# Shaping a minibinder for a putative phage tail assembly chaperone

## The starting design and its site

The starting design was a helical minibinder of 78 residues, set against a putative phage tail assembly chaperone from the Vibrio harveyi group, or possibly one domain of it. All structures and binding effects described here were computed, and none were measured.

Target sequence: MSDKTESKMQPIAIDENEALKILEGFAAKNEIIVPFVVNGQMLHEGIKFNVPLERYNKFLNDSQSGKQSMTATAKNFLIDIVDKEHKAFLIKSLQVKGVLNYFMERVTSEAQPNFGETLD

Starting binder: QRFDAADDDSDRLFILIIILRNLLPDEEARREFRKLLEELQRGEDREAILEEAIRILDRYSPRNKDRYRRLIDNFRSQ

A model of the two together, with the target as the first chain:
Amino acid sequence: MSDKTESKMQPIAIDENEALKILEGFAAKNEIIVPFVVNGQMLHEGIKFNVPLERYNKFLNDSQSGKQSMTATAKNFLIDIVDKEHKAFLIKSLQVKGVLNYFMERVTSEAQPNFGETLD
Amino acid sequence: QRFDAADDDSDRLFILIIILRNLLPDEEARREFRKLLEELQRGEDREAILEEAIRILDRYSPRNKDRYRRLIDNFRSQ
């Protein structure tokens, strides 16, 4: 087993342009493609979502506000971030029990880069 | 149809746990939350699941205590 990253890393001075290229890589990962598979049957090969940090933060803030149920907030979030070509299909699919939880788990699990504790 | 069919207690708890998972910086702790999601989908005891989620948050993310306590209080008041 490698122990290379088990402890706190000292800050490394990298130039600003190199840091921006790293951050651009994270921004390109805002796109998340979720295959829709039910009981082993592929209903859609990949529904595309665009999940920039600002939309994710809006979702978290909305879920803390109490203005809507958490499920309504989650549905509105998915509809807001889905690519327009899939929107009608997603809206219809969300009428089926379990579909909200399926997409929410996969979209939020993929949308988070690992930030170090020192970034807090 | 509006999206009211997904408002039962199990669906609401599932979404809450997904939201709470985002407050966990540690992959080990996030993996524990995946186990809770699996237990919830199998119809396990919902209150026991929520109590375990709180225990994990208290251990791994105490600096977020005000946030997750507020989320849980809102969930319980609905």
């Amino acid at each position: 087993m490698s122990d290379k990253t088990e402890s706190k890393m000292q800050p490394i001075a990298i130039d600003e342009n190199e840091a921006l290229k790293i951050l651009e890589g994270f921004a390109a990962k805002n796109e998340i493609i979720v295959p829709f598979v039910v009981n082993g049957q592929m209903l859609h090969e990949g529904i595309k979502f665009n999940v920039p940090l600002e939309r994710y933060n809006k979702f978290l803030n909305d879920s803390q506000s109490g203005k809507q149920s958490m499920t309504a907030t989650a549905k509105n979030f998915l509809i807001d971030i889905v690519d327009k070509e899939h929107k009608a299909f997603l809206i219809k699919s969300l009428q089926v029990k379990g579909v909200l939880n399926y997409f929410m788990e996969r979209v939020t699990s993929e949308a988070q880069p690992n930030f170090g504790e020192t970034l807090d | 149809q509006r999206f009211d069919a997904a408002d039962d207690d199990s669906d609401r708890l599932f979404i809450l746990i997904i939201i709470l998972r985002n407050l966990l910086p540690d992959e080990e702790a996030r993996r524990e939350f995946r186990k809770l999601l699996e237990e919830l989908q199998r119809g396990e005891d919902r209150e026991a699941i929520l109590e375990e989620a709180i225990r994990i948050l208290d251990r791994y993310s105490p600096r977020n205590k005000d946030r997750y306590r507020r989320l849980i209080d809102n969930f319980r008041s609905q």

The binder's helix 1 lay across a largely helical site, with I15, I18 and I19 against a hydrophobic surface that included target F59, M70, A74 and M104. Binder D8 and D11 formed salt bridges with target K97, and helix 4 rested near target Q64 and M70. Each mutant was made from, and compared with, the best design so far, called the reference.

## Helix 4 and the edges of the interface

The first mutant, R70I, replaced a helix 4 arginine that grazed target Q64. With this swap, affinity was predicted to stay about the same, and the reference was kept. Isoleucine touched Q64 just as lightly, suggesting that little depended on this side chain.

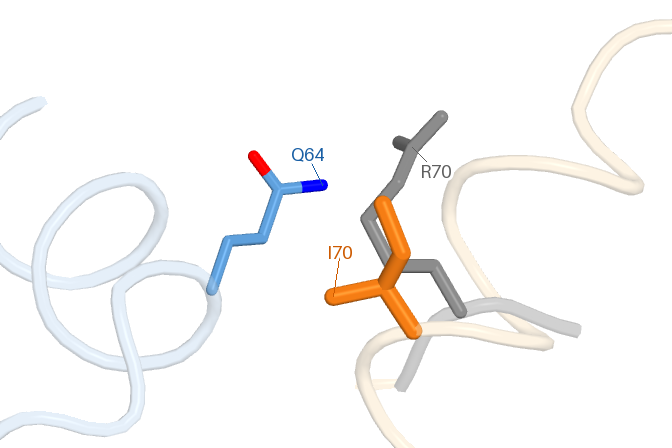
R70I beside target Q64, with the old side chain in gray, the new one in orange and target residues in blue. Only one of the repeated predictions is pictured each time, with dashes for its possible hydrogen bonds; the text follows the consensus of the predictions, so the two can differ.

R34K+R67Q altered a helix 2 arginine that brushed target E105 and a helix 4 arginine with no steady target contact. Following these swaps, the modelled complex was more stable, and the mutant became the reference. K34 formed a salt bridge with target E105 and Q67 lay against target Q64, although binder R30 lost its hydrogen bond to target Q112. Either new contact could have helped.

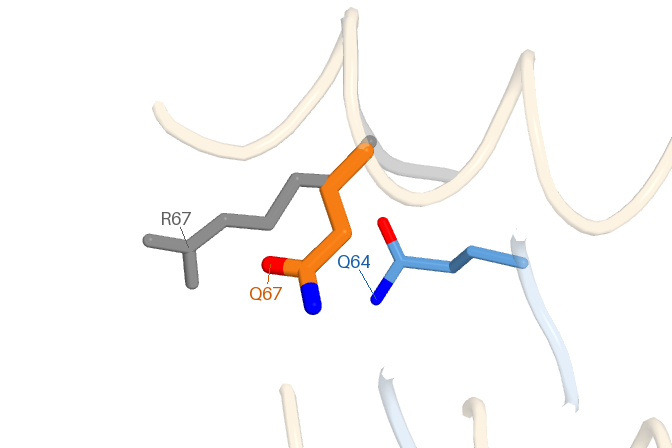
The R67Q swap near target Q64.

R2M+P25R changed two loop residues, neither in lasting contact with the target. Benchmarked against the reference, this mutant ranked higher for predicted binding, and both swaps were carried forward. M2 remained free, while R25 leaned on target N114 and hydrogen-bonded to it. Arginine's reach and hydrogen-bond donors offered a plausible explanation, but neither swap was tested alone.

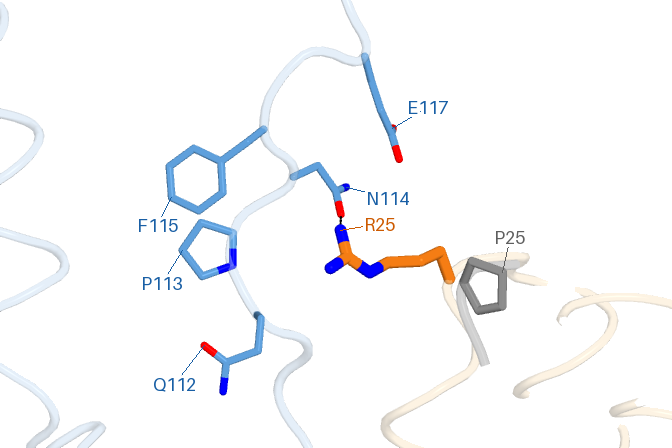
P25R with target Q112, P113, N114, F115 and E117.

## Helix 1 and its flanking contacts

R12G removed a helix 1 side chain that skimmed target S69, M70 and T71. Affinity was expected to decrease, so the swap was dropped. Glycine still grazed target M70 and T71, but binder Q78 lost a hydrogen bond to the backbone of target Q68. Glycine's flexibility may also have destabilized the helix.

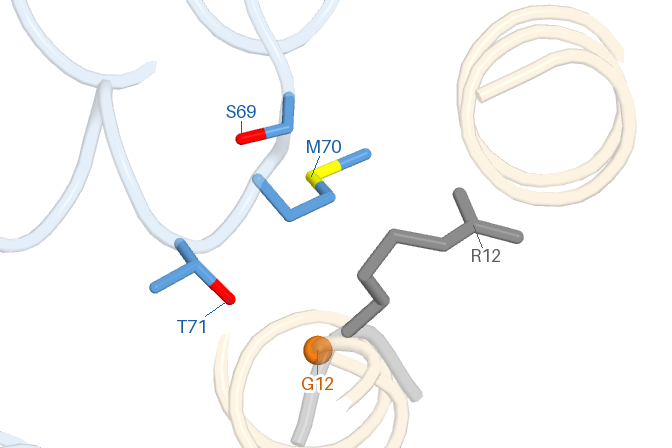
R12G opposite target S69, M70 and T71.

R21Y replaced a helix 1 arginine that hydrogen-bonded to both the side chain and backbone of target T108. The predicted complex was less stable, and the reference stood. Tyrosine made no steady target contact, and gains elsewhere did not compensate. Its rigid ring probably could not reach the oxygens that the long, flexible arginine had engaged.

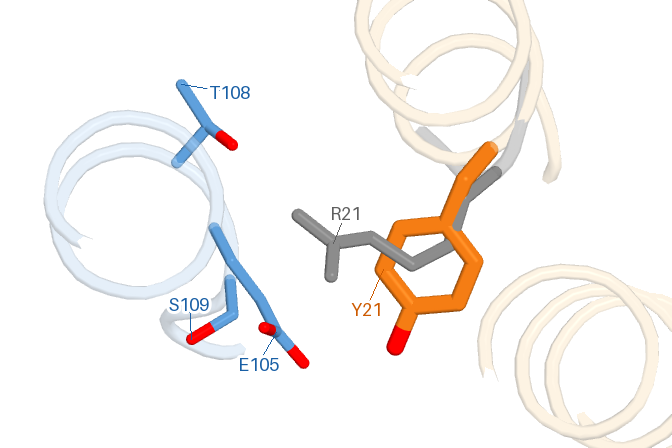
R21Y alongside target E105, T108 and S109.

L37R put a charge on helix 2 where leucine had lightly touched target E105. Against the reference, the mutant ranked lower for computed binding and was set aside. R37 formed a salt bridge with E105, and contacts were added around helix 4, so the contacts did not explain the result. Losing the leucine may have disturbed the binder's own packing.

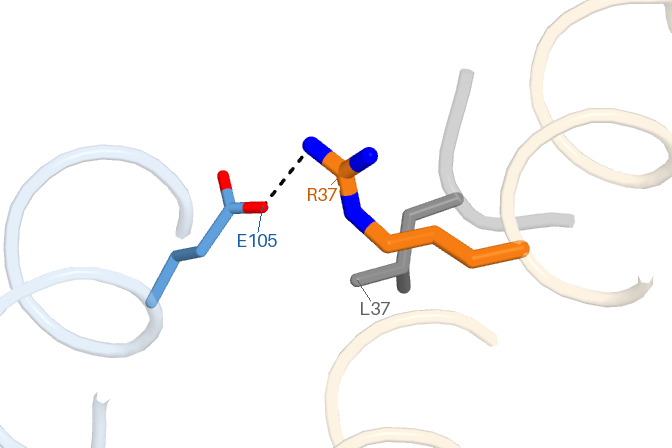
L37R near target E105.

I15F enlarged a helix 1 residue nestled against target M70, A74 and M104. Affinity was predicted to fall sharply, and the swap was discarded. The ring additionally reached target T71, L100 and N101, but binder N22, F75 and Q78 lost their respective contacts with target T108, M70 and Q68. Phenylalanine was probably too bulky, unseating other parts of the binder.

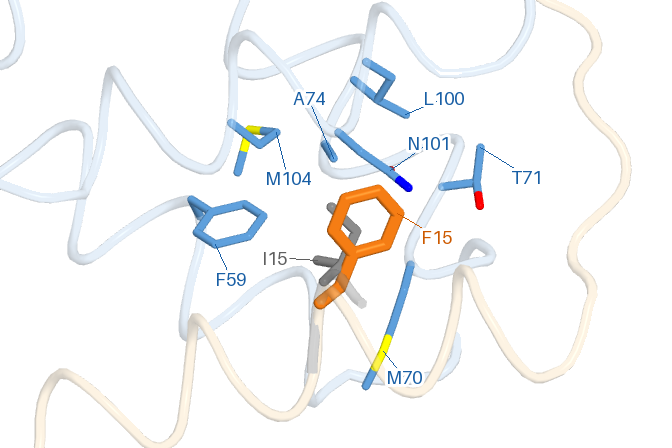
I15F among target F59, M70, T71, A74, L100, N101 and M104.

I15P exchanged the same isoleucine, with the same hydrophobic neighbours, for proline. Following the swap, the modelled complex was far less stable, leaving the reference unchanged. The binder could not be placed on the target with confidence. Proline lacks the amide hydrogen needed within a helix and likely distorted helix 1.

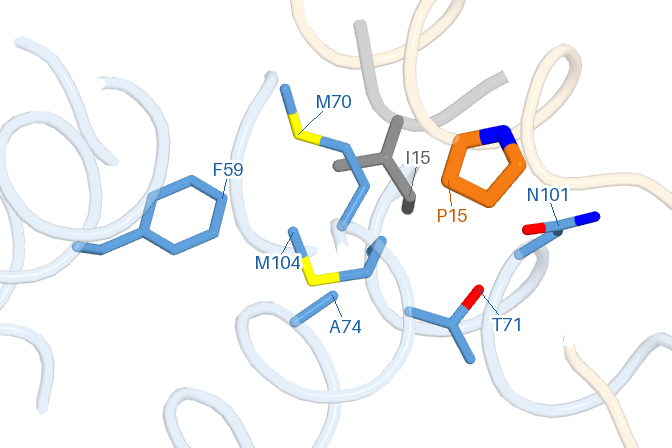
I15P with target F59, M70, T71, A74, N101 and M104.

R21I+L71S replaced the arginine bonded to target T108 and a helix 4 leucine resting on target Q64. This mutant ranked far below the reference for predicted binding and was not kept. I21 only brushed target Q112, S71 only brushed target Q64 and M70, and binder N22 lost its bond to the T108 backbone. Isoleucine cannot supply arginine's hydrogen bonds and serine covers less surface than leucine, so both may have contributed.

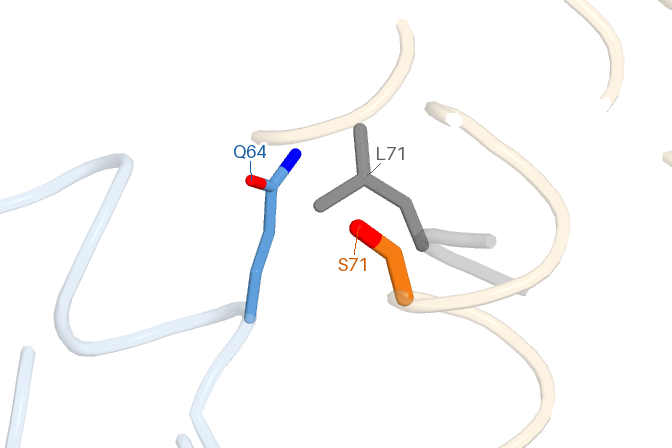
The L71S swap beside target Q64.

## The hydrophobic face of helix 1

I15L changed the shape, but not the size, of the residue against target M70, A74 and M104. Affinity was predicted to increase, and this mutant became the reference. Leucine kept the same partners, but the pose shifted. Binder F3 settled onto target V38, G98 and V99, while the N22 bond to the target T108 backbone and the F75 contact with target M70 were lost. Taken with the phenylalanine and proline mutants, this suggested a site suited to a medium-sized, helix-favoring aliphatic residue.

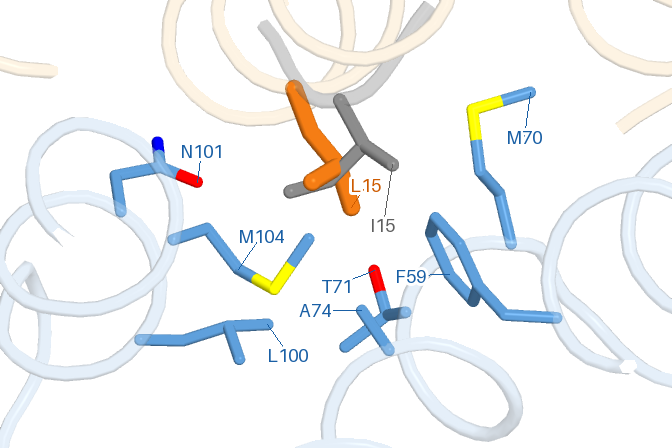
I15L among target F59, M70, T71, A74, L100, N101 and M104.

N22L replaced an asparagine that lay against target Y56 and hydrogen-bonded to it. The computed complex was more stable, and the swap was adopted. Leucine contacted target Y56, F59, L60 and T108, while binder L23 also met target L60 and binder I18 met target T108. Covering this mostly nonpolar patch was apparently worth more than the hydrogen bond.

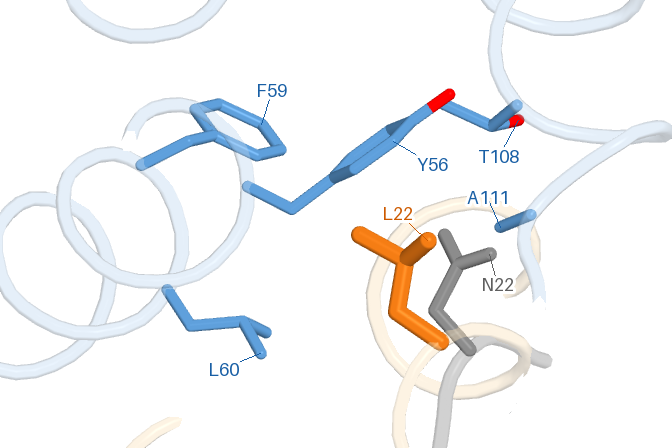
N22L facing target Y56, F59, L60, T108 and A111.

L16V shortened a side chain resting on target M70. Compared with the reference, the mutant ranked far lower for predicted binding and was rejected. Valine still touched M70, but binder F3 left target V38, and binder R21 and R30 lost bonds to the backbone of target E105 and T108, respectively. Shorter and less suited to helices, valine may have changed how the whole binder sat.

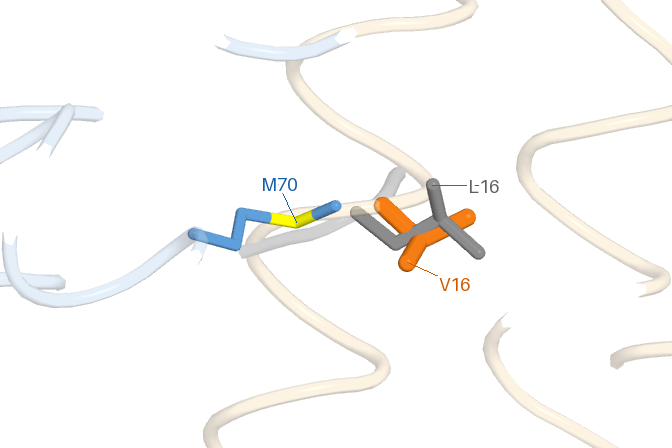
L16V against target M70.

D11E+I18L altered an aspartate with a backbone hydrogen bond to target N101 and an isoleucine lying on target M104, E105 and T108. Affinity was expected to decrease, and neither swap was retained. E11 preserved the backbone bond, but L18 no longer reached T108, and binder R21 lost its salt bridge to E105 and its hydrogen bonds to E105 and T108. The location of these losses pointed toward I18L, though the pairing left this uncertain.

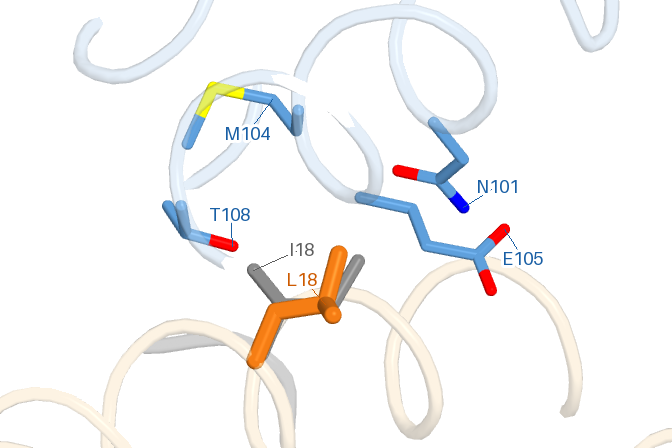
I18L with target N101, M104, E105 and T108.

## The N-terminal loop and helix 1

M2F placed a ring at a loop position with no stable target contact. The modelled complex was about equally stable, so methionine stayed. Phenylalanine also found no lasting partner, which probably explained the indifference.

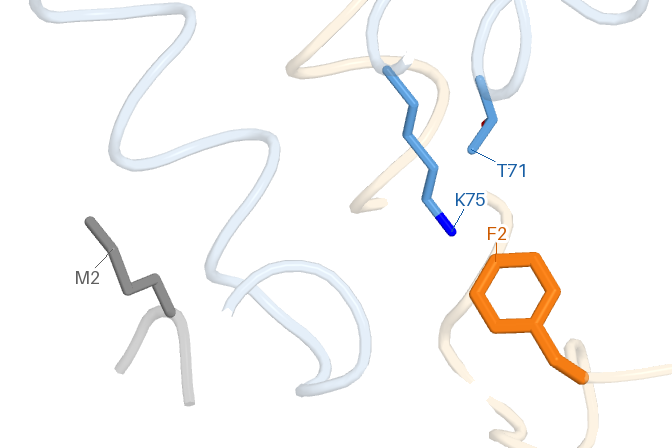
M2F near target T71 and K75, with the old binder laid onto the new pose.

F14Y added a hydroxyl to a helix 1 ring lying against target N101 and E105. The mutant ranked about level with the reference for predicted binding and did not replace it. Tyrosine kept the N101 contact, lost that with E105 and made no new hydrogen bond to the target. This polar edge seemed to tolerate either ring.

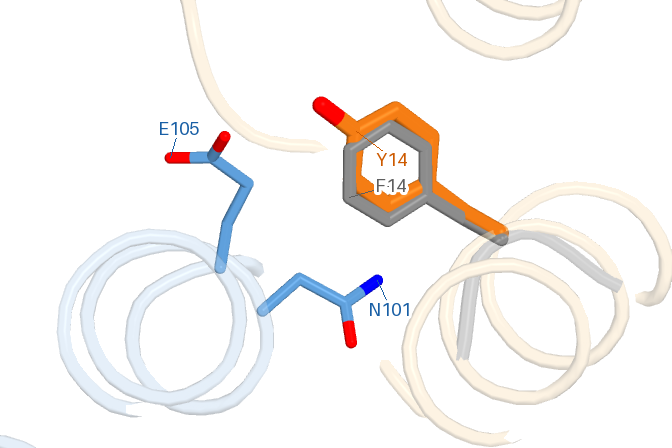
F14Y beside target N101 and E105.

R12G+I19V trimmed an arginine that now grazed only target M70 and an isoleucine packed against target F59 and M70. A large drop in affinity was predicted, and the reference was retained. G12 still grazed M70, but V19 kept only F59, and binder D11 and Q67 lost hydrogen bonds to target N101 and Q64, respectively. R12G alone had fared less badly, hinting that valine's shorter reach added to the cost, although that comparison involved an earlier reference.

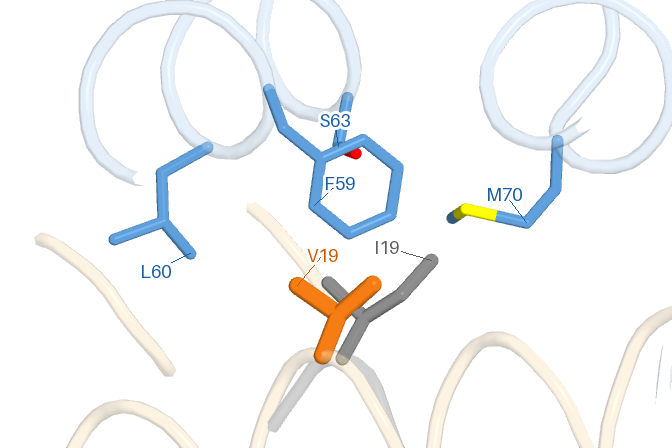
I19V with target F59, L60, S63 and M70.

## What the target favors in a binder

The best design carried R2M+I15L+N22L+P25R+R34K+R67Q and ranked far above the start for predicted binding, with a confidently modelled interface.

Final binder: QMFDAADDDSDRLFLLIIILRLLLRDEEARREFKKLLEELQRGEDREAILEEAIRILDRYSPRNKDQYRRLIDNFRSQ

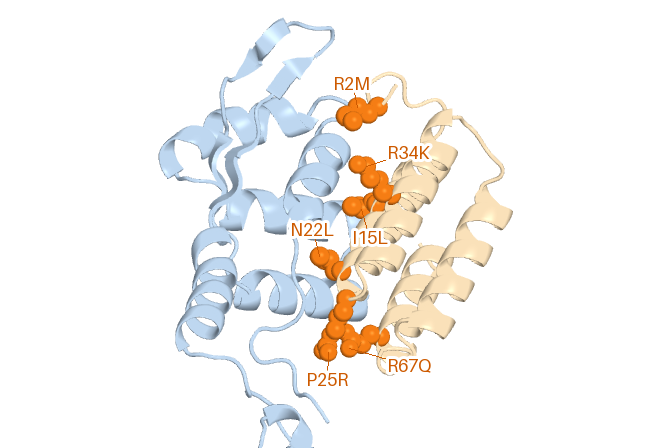
The final complex, with the target in pale blue, the binder in pale orange and the side chains that differ from the start as orange spheres.

The predictions favored a closely fitted aliphatic face on the binder's helix 1. Leucine suited position 15, against target M70, A74 and M104, and position 22, against target Y56, F59 and L60. Binder L16 was preferred to valine on target M70. Binder I18 and I19 also appeared worth keeping, though they were changed only in pairs.

Around this core, the predictions favored arginine at binder position 21, bonded to target E105 and T108. Helix 4 supplied polar and packing contacts around target Q64, and binder F3 covered target V38 and V99. Binder K34 and R25 each arrived in a favorable pair of swaps, but their target contacts did not persist in the final model. Binder positions 2, 14 and 70 tolerated the swaps tried.

The predictions disfavored a bulky ring or proline at binder position 15, glycine at 12, shorter side chains in the core, and arginine at 37. Extra contacts alone did not ensure better predicted binding, and a side chain seemed to help only when it suited both its patch of the target and the binder around it.